The target was AgxP, from Pantoea ananas.

Target sequence: MKTLFLSVITLFFYTNASASEKVACIDNNVVQETYECINNEVNVVELSLNKEYQAAKKRINDVYSGSVKDRDEYLRVFTESQRSWLKYRDGDCELASMAAEKNSDASMAYRRICVADLDRERITKIKKVPYG

Starting minibinder: MTEEEKAEQAFIDYRRMVLKNRKFFDNEELLKALVAEAKKLLKEYNFDVSKKLEILVRINDLEEKIKRLEQ

Here is the predicted structure of the unmutated complex.
């Protein structure tokens, strides 16, 4: 009975939290809720990026199942591409953070907004992997 | 100009105005004016989510600075 009750609460809580976070970011002027909403949004998008990266690797394995050599080479280049992109993302979002004072909450918020934006663009791009 | 292009230009103009005035952020009246302009932007334009969040972050940061000056 306790375990069933906790499971129902958890599912309901996750659904409500996602909807509340989006509304809080846009329709709420409370400082803590704004920063917490931005932090939660970037964490959600980071999980989505990681999920799509793993899905892309699975697609590469499926498409190249007939040739281990081609599969391994495509995976090697794809992994290198992702690593290089992460370096670009972190550098670009460092620039975004400079719109506010170093080590301030606003500086970190600008970094996180940037990370979430670039992650969304990358997700769209890597959904098309393997190319061609 | 489309409404999106007008909003984009207004967003860029506000960011540049804030950067230009950073050396005067010990001036309470200037900070209040920058907050008012940011709130006006949110009212006048339908920005995408990321731009709305960026403007809200700016408002919060400027209001914190105002509070420190009033102490």
């Amino acid at each position: 009975m306790k375990t069933l009750f906790l499971s129902v609460i958890t599912l309901f809580f996750y659904t409500n939290a996602s909807a509340s976070e989006k509304v809080a970011c846009i329709d709420n002027n409370v400082v803590q809720e704004t920063y917490e909403c931005i932090n939660n949004e970037v964490n959600v998008v980071e999980l989505s990026l990681n999920k799509e990266y793993q899905a892309a690797k699975k697609r590469i394995n499926d498409v190249y199942s007939g040739s281990v050599k081609d599969r391994d080479e495509y995976l090697r280049v794809f992994t290198e591409s992702q690593r290089s992109w992460l370096k670009y993302r972190d550098g670009d979002c460092e620039l975004a953070s400079m719109a506010a004072e170093k080590n301030s909450d606003a500086s970190m918020a600008y970094r996180r907004i940037c990370v979430a934006d670039l992650d969304r663009e990358r997700i769209t791009k890597i959904k098309k992997v393997p190319y061609g | 100009m489309t409404e999106e292009e007008k909003a984009e230009q207004a967003f860029i103009d506000y960011r540049r105005m804030v950067l230009k005035n950073r050396k005067f952020f010990d001036n309470e009246e200037l900070l209040k004016a920058l907050v008012a302009e940011a709130k006006k932007l949110l009212k006048e334009y339908n920005f995408d989510v990321s731009k709305k969040l960026e403007i809200l972050v700016r408002i919060n940061d400027l209001e914190e600075k105002i509070k420190r000056l009033e102490q």

Every structure and binding effect described here was predicted by computation, not measured.

## Variant 1: Leu56Gly

Mutating Leu56 to glycine in the binder's third helix decreased predicted affinity. The leucine had only grazed the target's Cys25, Ile26, Asn29 and Thr34, yet without it the binder could not be placed reliably. Glycine's flexibility may also have loosened the helix. The starting design remained the reference, the best so far and the basis for the next variant.

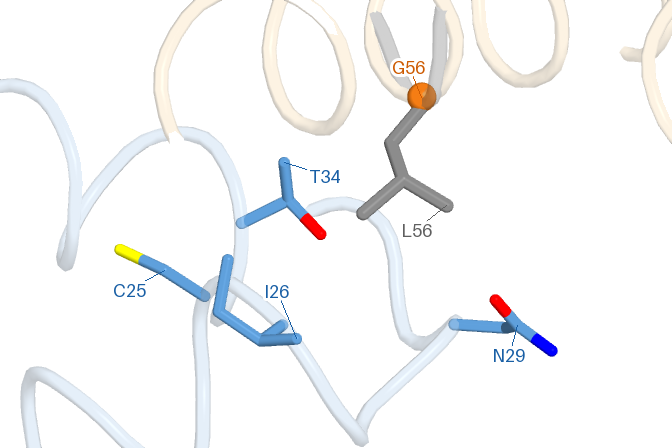
Leu56Gly overlaid on the earlier pose, with the old side chain gray, the new residue orange and target Cys25, Ile26, Asn29 and Thr34 blue. Each close-up shows one of several predicted models, with close polar atoms joined by dashes; the description keeps to bonds found in a majority of the models.

## Variant 2: Val57Tyr, Arg58Ile, Lys65Asn

With Val57Tyr, Arg58Ile and Lys65Asn, all in helix 3, the design was expected to be a much weaker binder. Val57 had nestled among the target's Tyr35, Ala106, Ala109 and Tyr110. Arg58 had hydrogen-bonded to target Tyr110 and the Ala99 backbone, while Lys65 had formed a salt bridge with target Glu101. No dependable binding arrangement emerged. Crowding by tyrosine and the loss of polar partners could both have contributed.

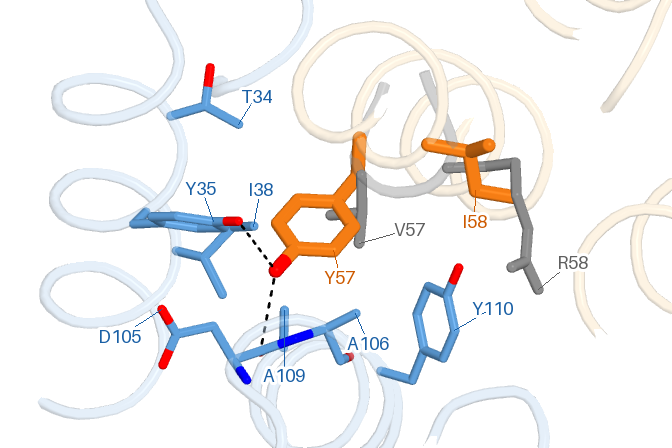
Val57Tyr and Arg58Ile beside target Tyr35, Ala106, Ala109 and Tyr110.

## Variant 3: Val49Phe, Lys51Gln, Leu53Ala

Predicted affinity increased with Val49Phe, Lys51Gln and Leu53Ala, and this became the reference. Early in helix 3, Phe49 kept valine's contact with target Ile26 and also reached Cys37 and Glu41. Ala53 retained target Ile38 and Ile113 but gave up Cys25 and Ile26, and position 51 had no lasting contact either way.

Elsewhere, the binder's Ser50 gained a hydrogen bond to target Arg120, Lys52 a salt bridge with Asp27, and Leu56 a contact with Asn29. A larger side chain at 49 and a smaller one at 53 may have seated the helix better, though neither was tested alone.

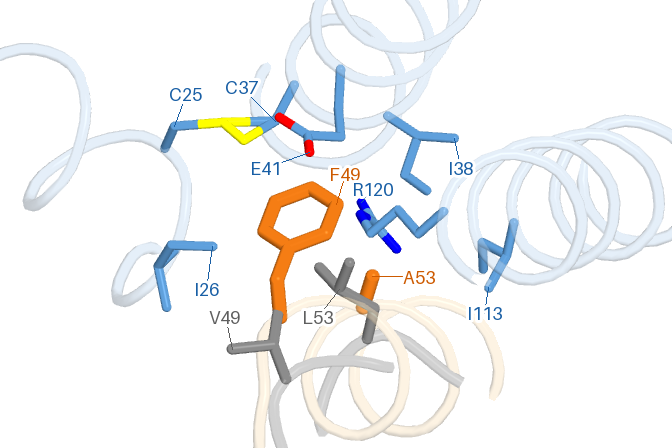
Leu53Ala and Val49Phe with target Ile26, Cys37, Ile38, Glu41 and Ile113.

## Variant 4: Lys52Tyr, Leu56His, Asp61Phe

Lys52Tyr, Leu56His and Asp61Phe together made the modelled interface deteriorate sharply. In the reference, Lys52 lay against target Ile26 and paired with Asp27, Leu56 met Asn29 and Thr34, and Asp61 touched Ala106. Tyrosine could not supply the salt bridge, and three new rings may have been hard to accommodate, but the variant's placement was too uncertain to tell.

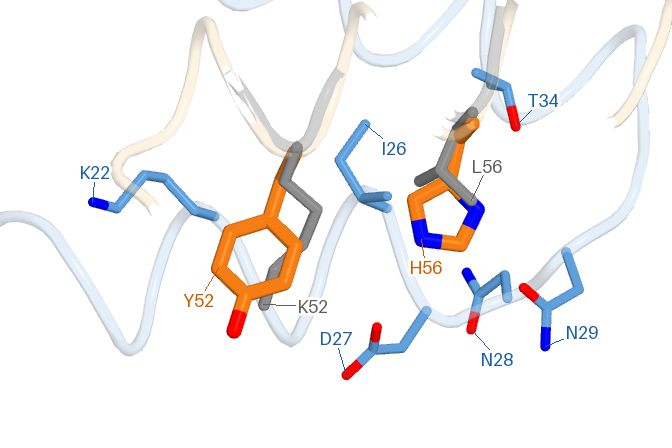
Leu56His and Lys52Tyr near target Ile26, Asp27, Asn29 and Thr34.

## Variant 5: Glu54Gln

The single mutation Glu54Gln increased predicted affinity and was carried forward. Glutamate had rested against target Tyr110. Glutamine kept that contact, reached Ile113 and restored a backbone hydrogen bond to Tyr110 that had disappeared in variant 3, although the binder's Ser50 lost its bond to Arg120. Removing a negative charge near the target's Asp117 plausibly let this part of helix 3 settle closer.

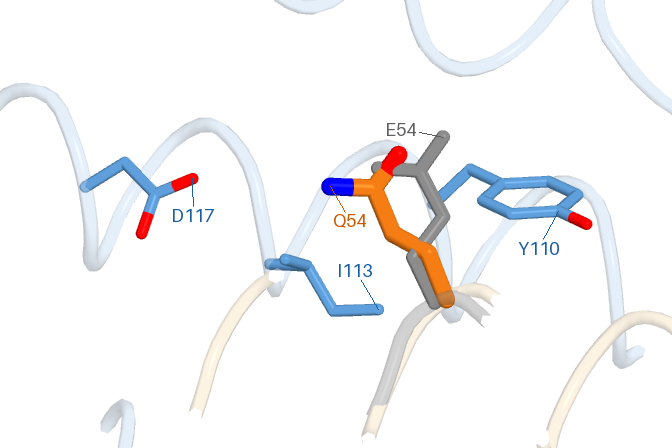
Glu54Gln with target Tyr110, Ile113 and Asp117.

## Variant 6: Gln54Lys, Ile59Phe, Asn60Ala

Combining Gln54Lys, Ile59Phe and Asn60Ala gave what was expected to be a weaker binder. Lys54 preserved glutamine's contacts and added a salt bridge with target Asp117. However, Phe59 touched target Asn29 instead of Val31, Ala60 kept Val31 but lost asparagine's contact and hydrogen bond with Tyr35, and the binder's Arg58 no longer leaned on Tyr110. The new salt bridge apparently did not offset the other changes.

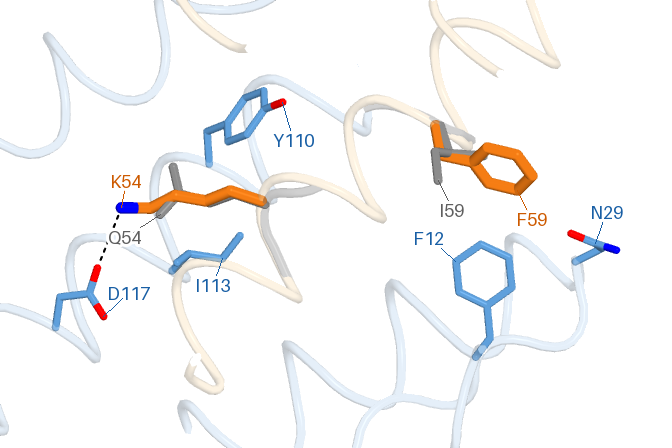
Gln54Lys and Ile59Phe near target Asn29, Tyr110, Ile113 and Asp117, with the old binder overlaid on the new pose.

## Variant 7: Val57Ala

Val57Ala caused a large decrease in predicted affinity. Where valine had fitted snugly against the target's Tyr35, Ala106, Ala109 and Tyr110, alanine merely brushed Thr34, Tyr35, Ala106 and Ala109. Alanine generally suits helices better than valine, so the likely cost was a hydrophobic pocket left underfilled by the removal of two methyl groups.

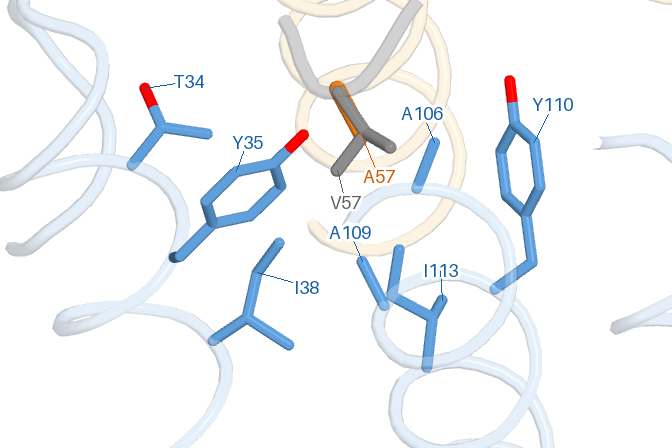
Val57Ala among target Tyr35, Ala106, Ala109 and Tyr110.

## Variant 8: Ala53Trp, Leu56Tyr

After Ala53Trp and Leu56Tyr, the modelled interface deteriorated greatly. Tryptophan added target Ile26, Cys37 and Glu41 to alanine's Ile38 and Ile113, while Tyr56 held Ile26 but let go of Asn29 and Thr34. The binder's Phe49 traded target Glu41 for Lys22, Lys52 lost its salt bridge with Asp27, and Arg58 lost its hydrogen bond to Tyr110. The added bulk seems to have won local contacts at its neighbours' expense.

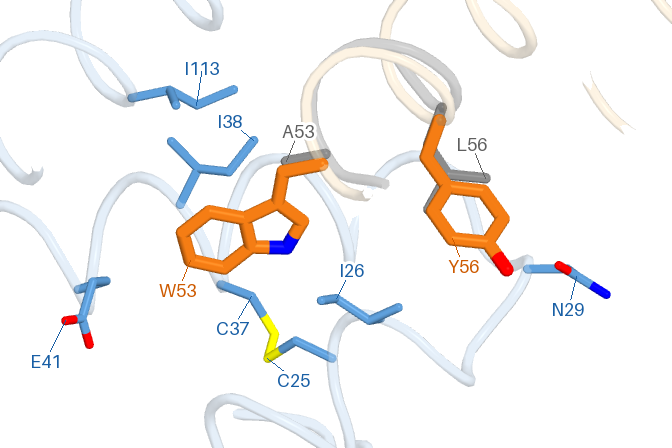
Ala53Trp and Leu56Tyr with target Ile26, Asn29, Cys37, Ile38, Glu41 and Ile113.

## Variant 9: Phe49Lys

The Phe49Lys variant was expected to be a weaker binder. Lysine still touched target Ile26 but lost phenylalanine's contact with Glu41, forming no salt bridge there despite the opposite charges. The nearby bridge from binder Lys52 to target Asp27 also disappeared. This patch appeared to reward a broad ring more than a positive charge.

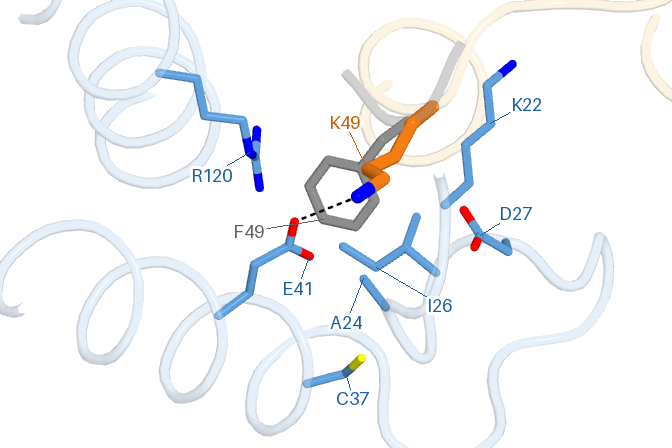
Phe49Lys near target Ile26, Asp27 and Glu41.

## Variant 10: Val57Arg, Arg58Met

With Val57Arg and Arg58Met, predicted affinity decreased steeply, and the binder found no convincing position on the target. A long, charged arginine was probably a poor match for valine's compact pocket. Methionine, meanwhile, could not reproduce Arg58's hydrogen bonds to target Tyr110 and the Ala99 backbone. Either mutation could have dominated.

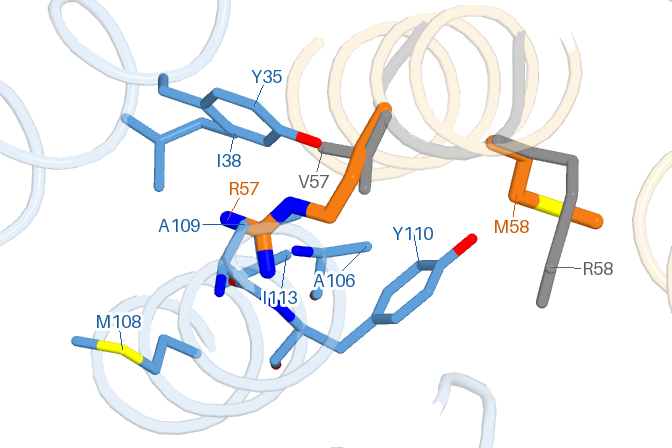
Val57Arg and Arg58Met overlaid on the earlier pose, beside target Tyr35, Ala106, Ala109 and Tyr110.

## Variant 11: Phe49Val, Gln54Ser

Pairing Phe49Val with Gln54Ser made the modelled interface deteriorate markedly. Valine only skimmed target Val23 and Ile26, whereas phenylalanine had sat against Ile26 and Glu41. Ser54 kept the backbone hydrogen bond to target Tyr110 but lost glutamine's packing with Tyr110 and Ile113. Both side chains were presumably too short to cover their patches.

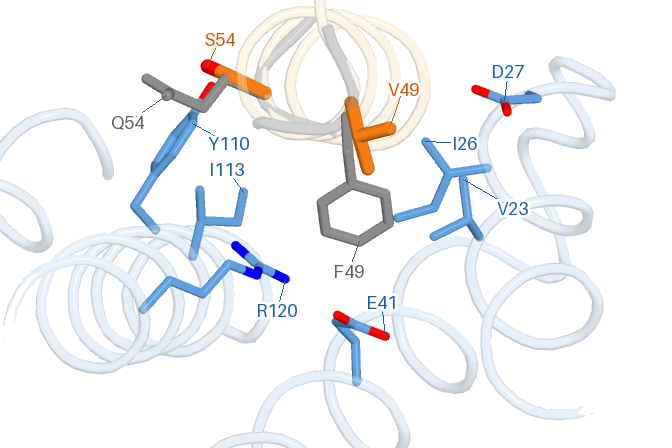
Phe49Val and Gln54Ser with target Val23, Ile26, Glu41, Tyr110 and Ile113.

## Variant 12: Leu56Gly

Leu56Gly, this time in the reference from variant 5, again decreased predicted affinity. Leucine's contacts with target Ile26, Asn29 and Thr34 vanished. Although the binder's Phe49 picked up target Val23, Lys52 parted from Asp27 and Asn60 from Tyr35. Losses one turn away on either side suggested that leucine helped steady this stretch of helix.

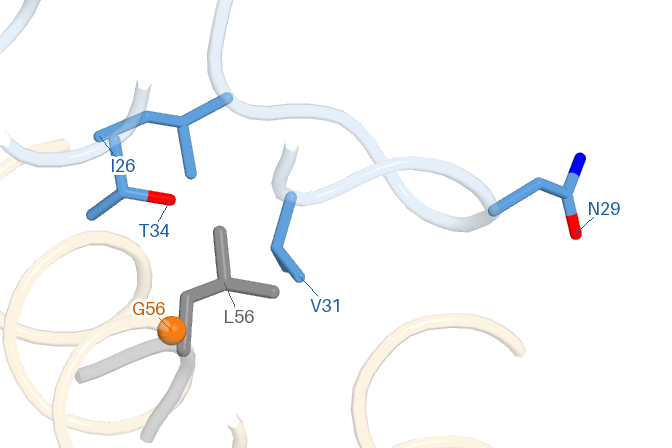
Leu56Gly beside target Ile26, Asn29, Val31 and Thr34.

## Variant 13: Phe24Asn, Asn60Ile

The variant carrying Phe24Asn and Asn60Ile was expected to be a stronger binder and became the reference. Position 24, in a binder loop, had no persistent target contact before or after. In helix 3, Ile60 gave up asparagine's contact and hydrogen bond with target Tyr35, kept Val31 and gained Thr34. Nonpolar packing may have outweighed the lost bond, but an indirect effect of the loop mutation could not be excluded.

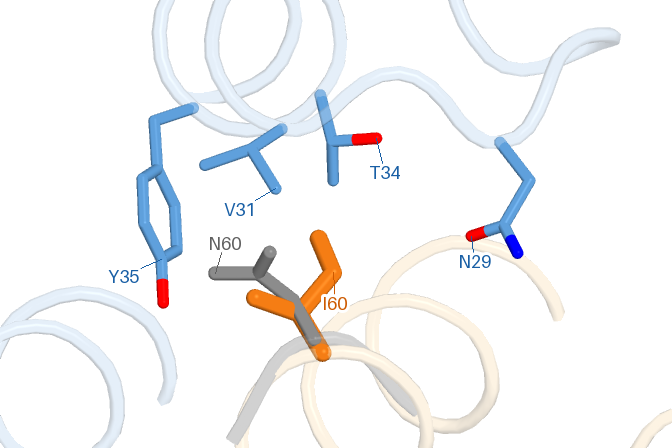
Asn60Ile with target Asn29, Val31, Thr34 and Tyr35.

## Variant 14: Ile59Thr

Ile59Thr lowered predicted affinity. Neither residue at this helix 3 position made a stable contact with the target, although the adjacent Arg58 stopped resting against target Tyr110. Isoleucine may have supported the helix's placement indirectly, but its own contacts did not explain the result.

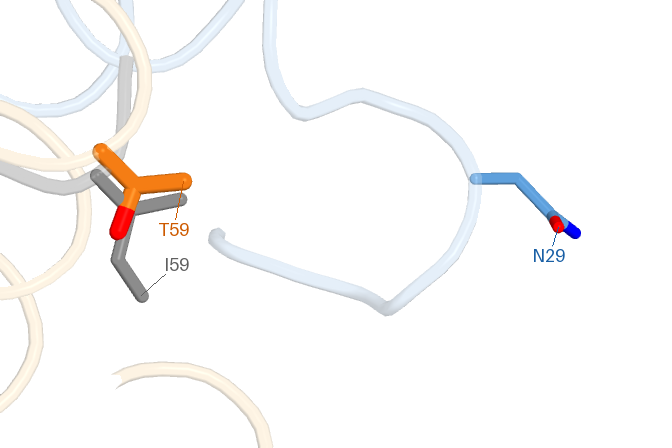
Ile59Thr with target Asn29.

## Variant 15: Ala53Tyr, Leu56Val, Arg58Gly

With Ala53Tyr, Leu56Val and Arg58Gly, the modelled interface deteriorated and the binder shifted. Tyr53 kept target Ile38 and Ile113 but exchanged Ile26 for Thr34 and Cys37, while Val56 moved from Ile26 and Asn29 to Thr34. Gly58 offered only a backbone hydrogen bond to target Tyr110 in place of arginine's network. The binder's Phe49 also lost Ile26 and Cys37, and Gln54 its backbone bond to Tyr110. Bulk at 53 may have displaced a helix that was now less firmly anchored at 58.

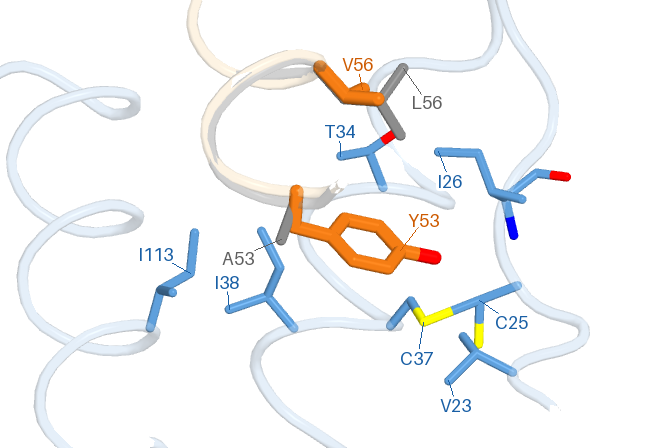
Ala53Tyr and Leu56Val near target Ile26, Thr34, Cys37, Ile38 and Ile113, with the old binder overlaid on the new pose.

## Variant 16: Ile59Asn

Ile59Asn was expected to make a far weaker binder. As with threonine, position 59 had no consistent target contact, and the binder's Arg58 lost its packing against target Tyr110. Both results hinted that a hydrophobic residue here supported the binder's own structure, though the contacts did not account for the size of this drop.

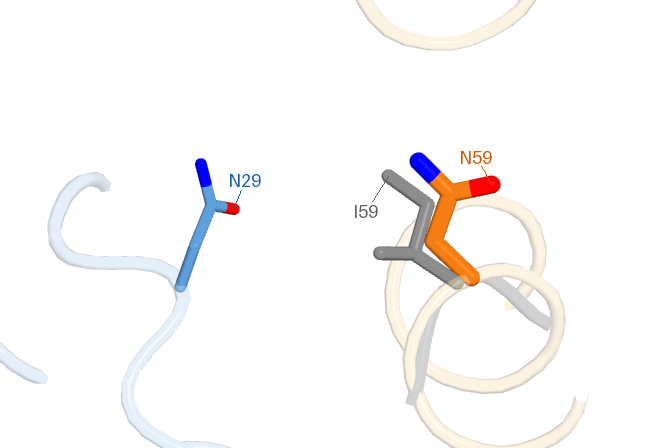
Ile59Asn with target Asn29.

## What this target wants

The best design overall was variant 13, with a predicted affinity well above that of the start and a confidently modelled interface. It carried Phe24Asn, Val49Phe, Lys51Gln, Leu53Ala, Glu54Gln and Asn60Ile.

Final sequence: MTEEEKAEQAFIDYRRMVLKNRKNFDNEELLKALVAEAKKLLKEYNFDFSQKAQILVRIIDLEEKIKRLEQ

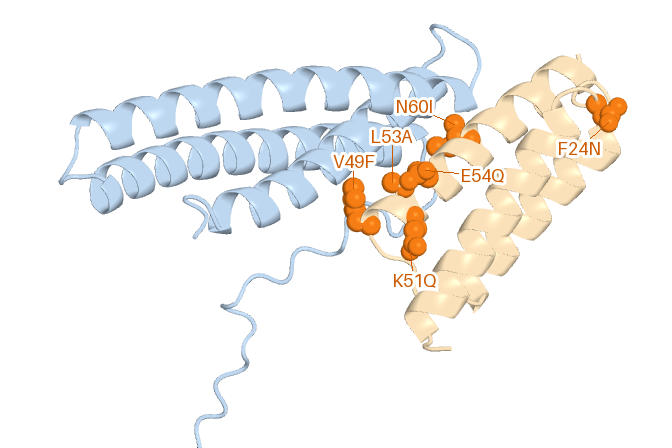
The final complex, with the target pale blue, the binder pale orange and side chains that differ from the start as orange spheres.

The predictions favored an interface carried by helix 3, with side chains closely matched in size to the target's surface. At its centre, they favored compact, hydrophobic Val57 among target Tyr35, Ala106, Ala109 and Tyr110. Single mutations also supported aromatic Phe49 by target Ile26 and Glu41, neutral Gln54 against Tyr110 and Ile113, and Leu56 beside Ile26 and Asn29. Evidence for small Ala53 against target Ile38 and Ile113, and for nonpolar Ile60 against Val31 and Thr34, came only from combined mutations.

Around that core, the best model kept polar links from the binder's Ser50 to target Asp117, Lys52 to Asp27, and Arg58 to Tyr110 and the Ala99 backbone. The predictions also favored keeping Ile59 over a polar replacement, even without a direct contact. They argued against glycine at 56, lysine at 49 and alanine at 57, and against combinations that put bulky residues at 53 or 57 or removed Arg58.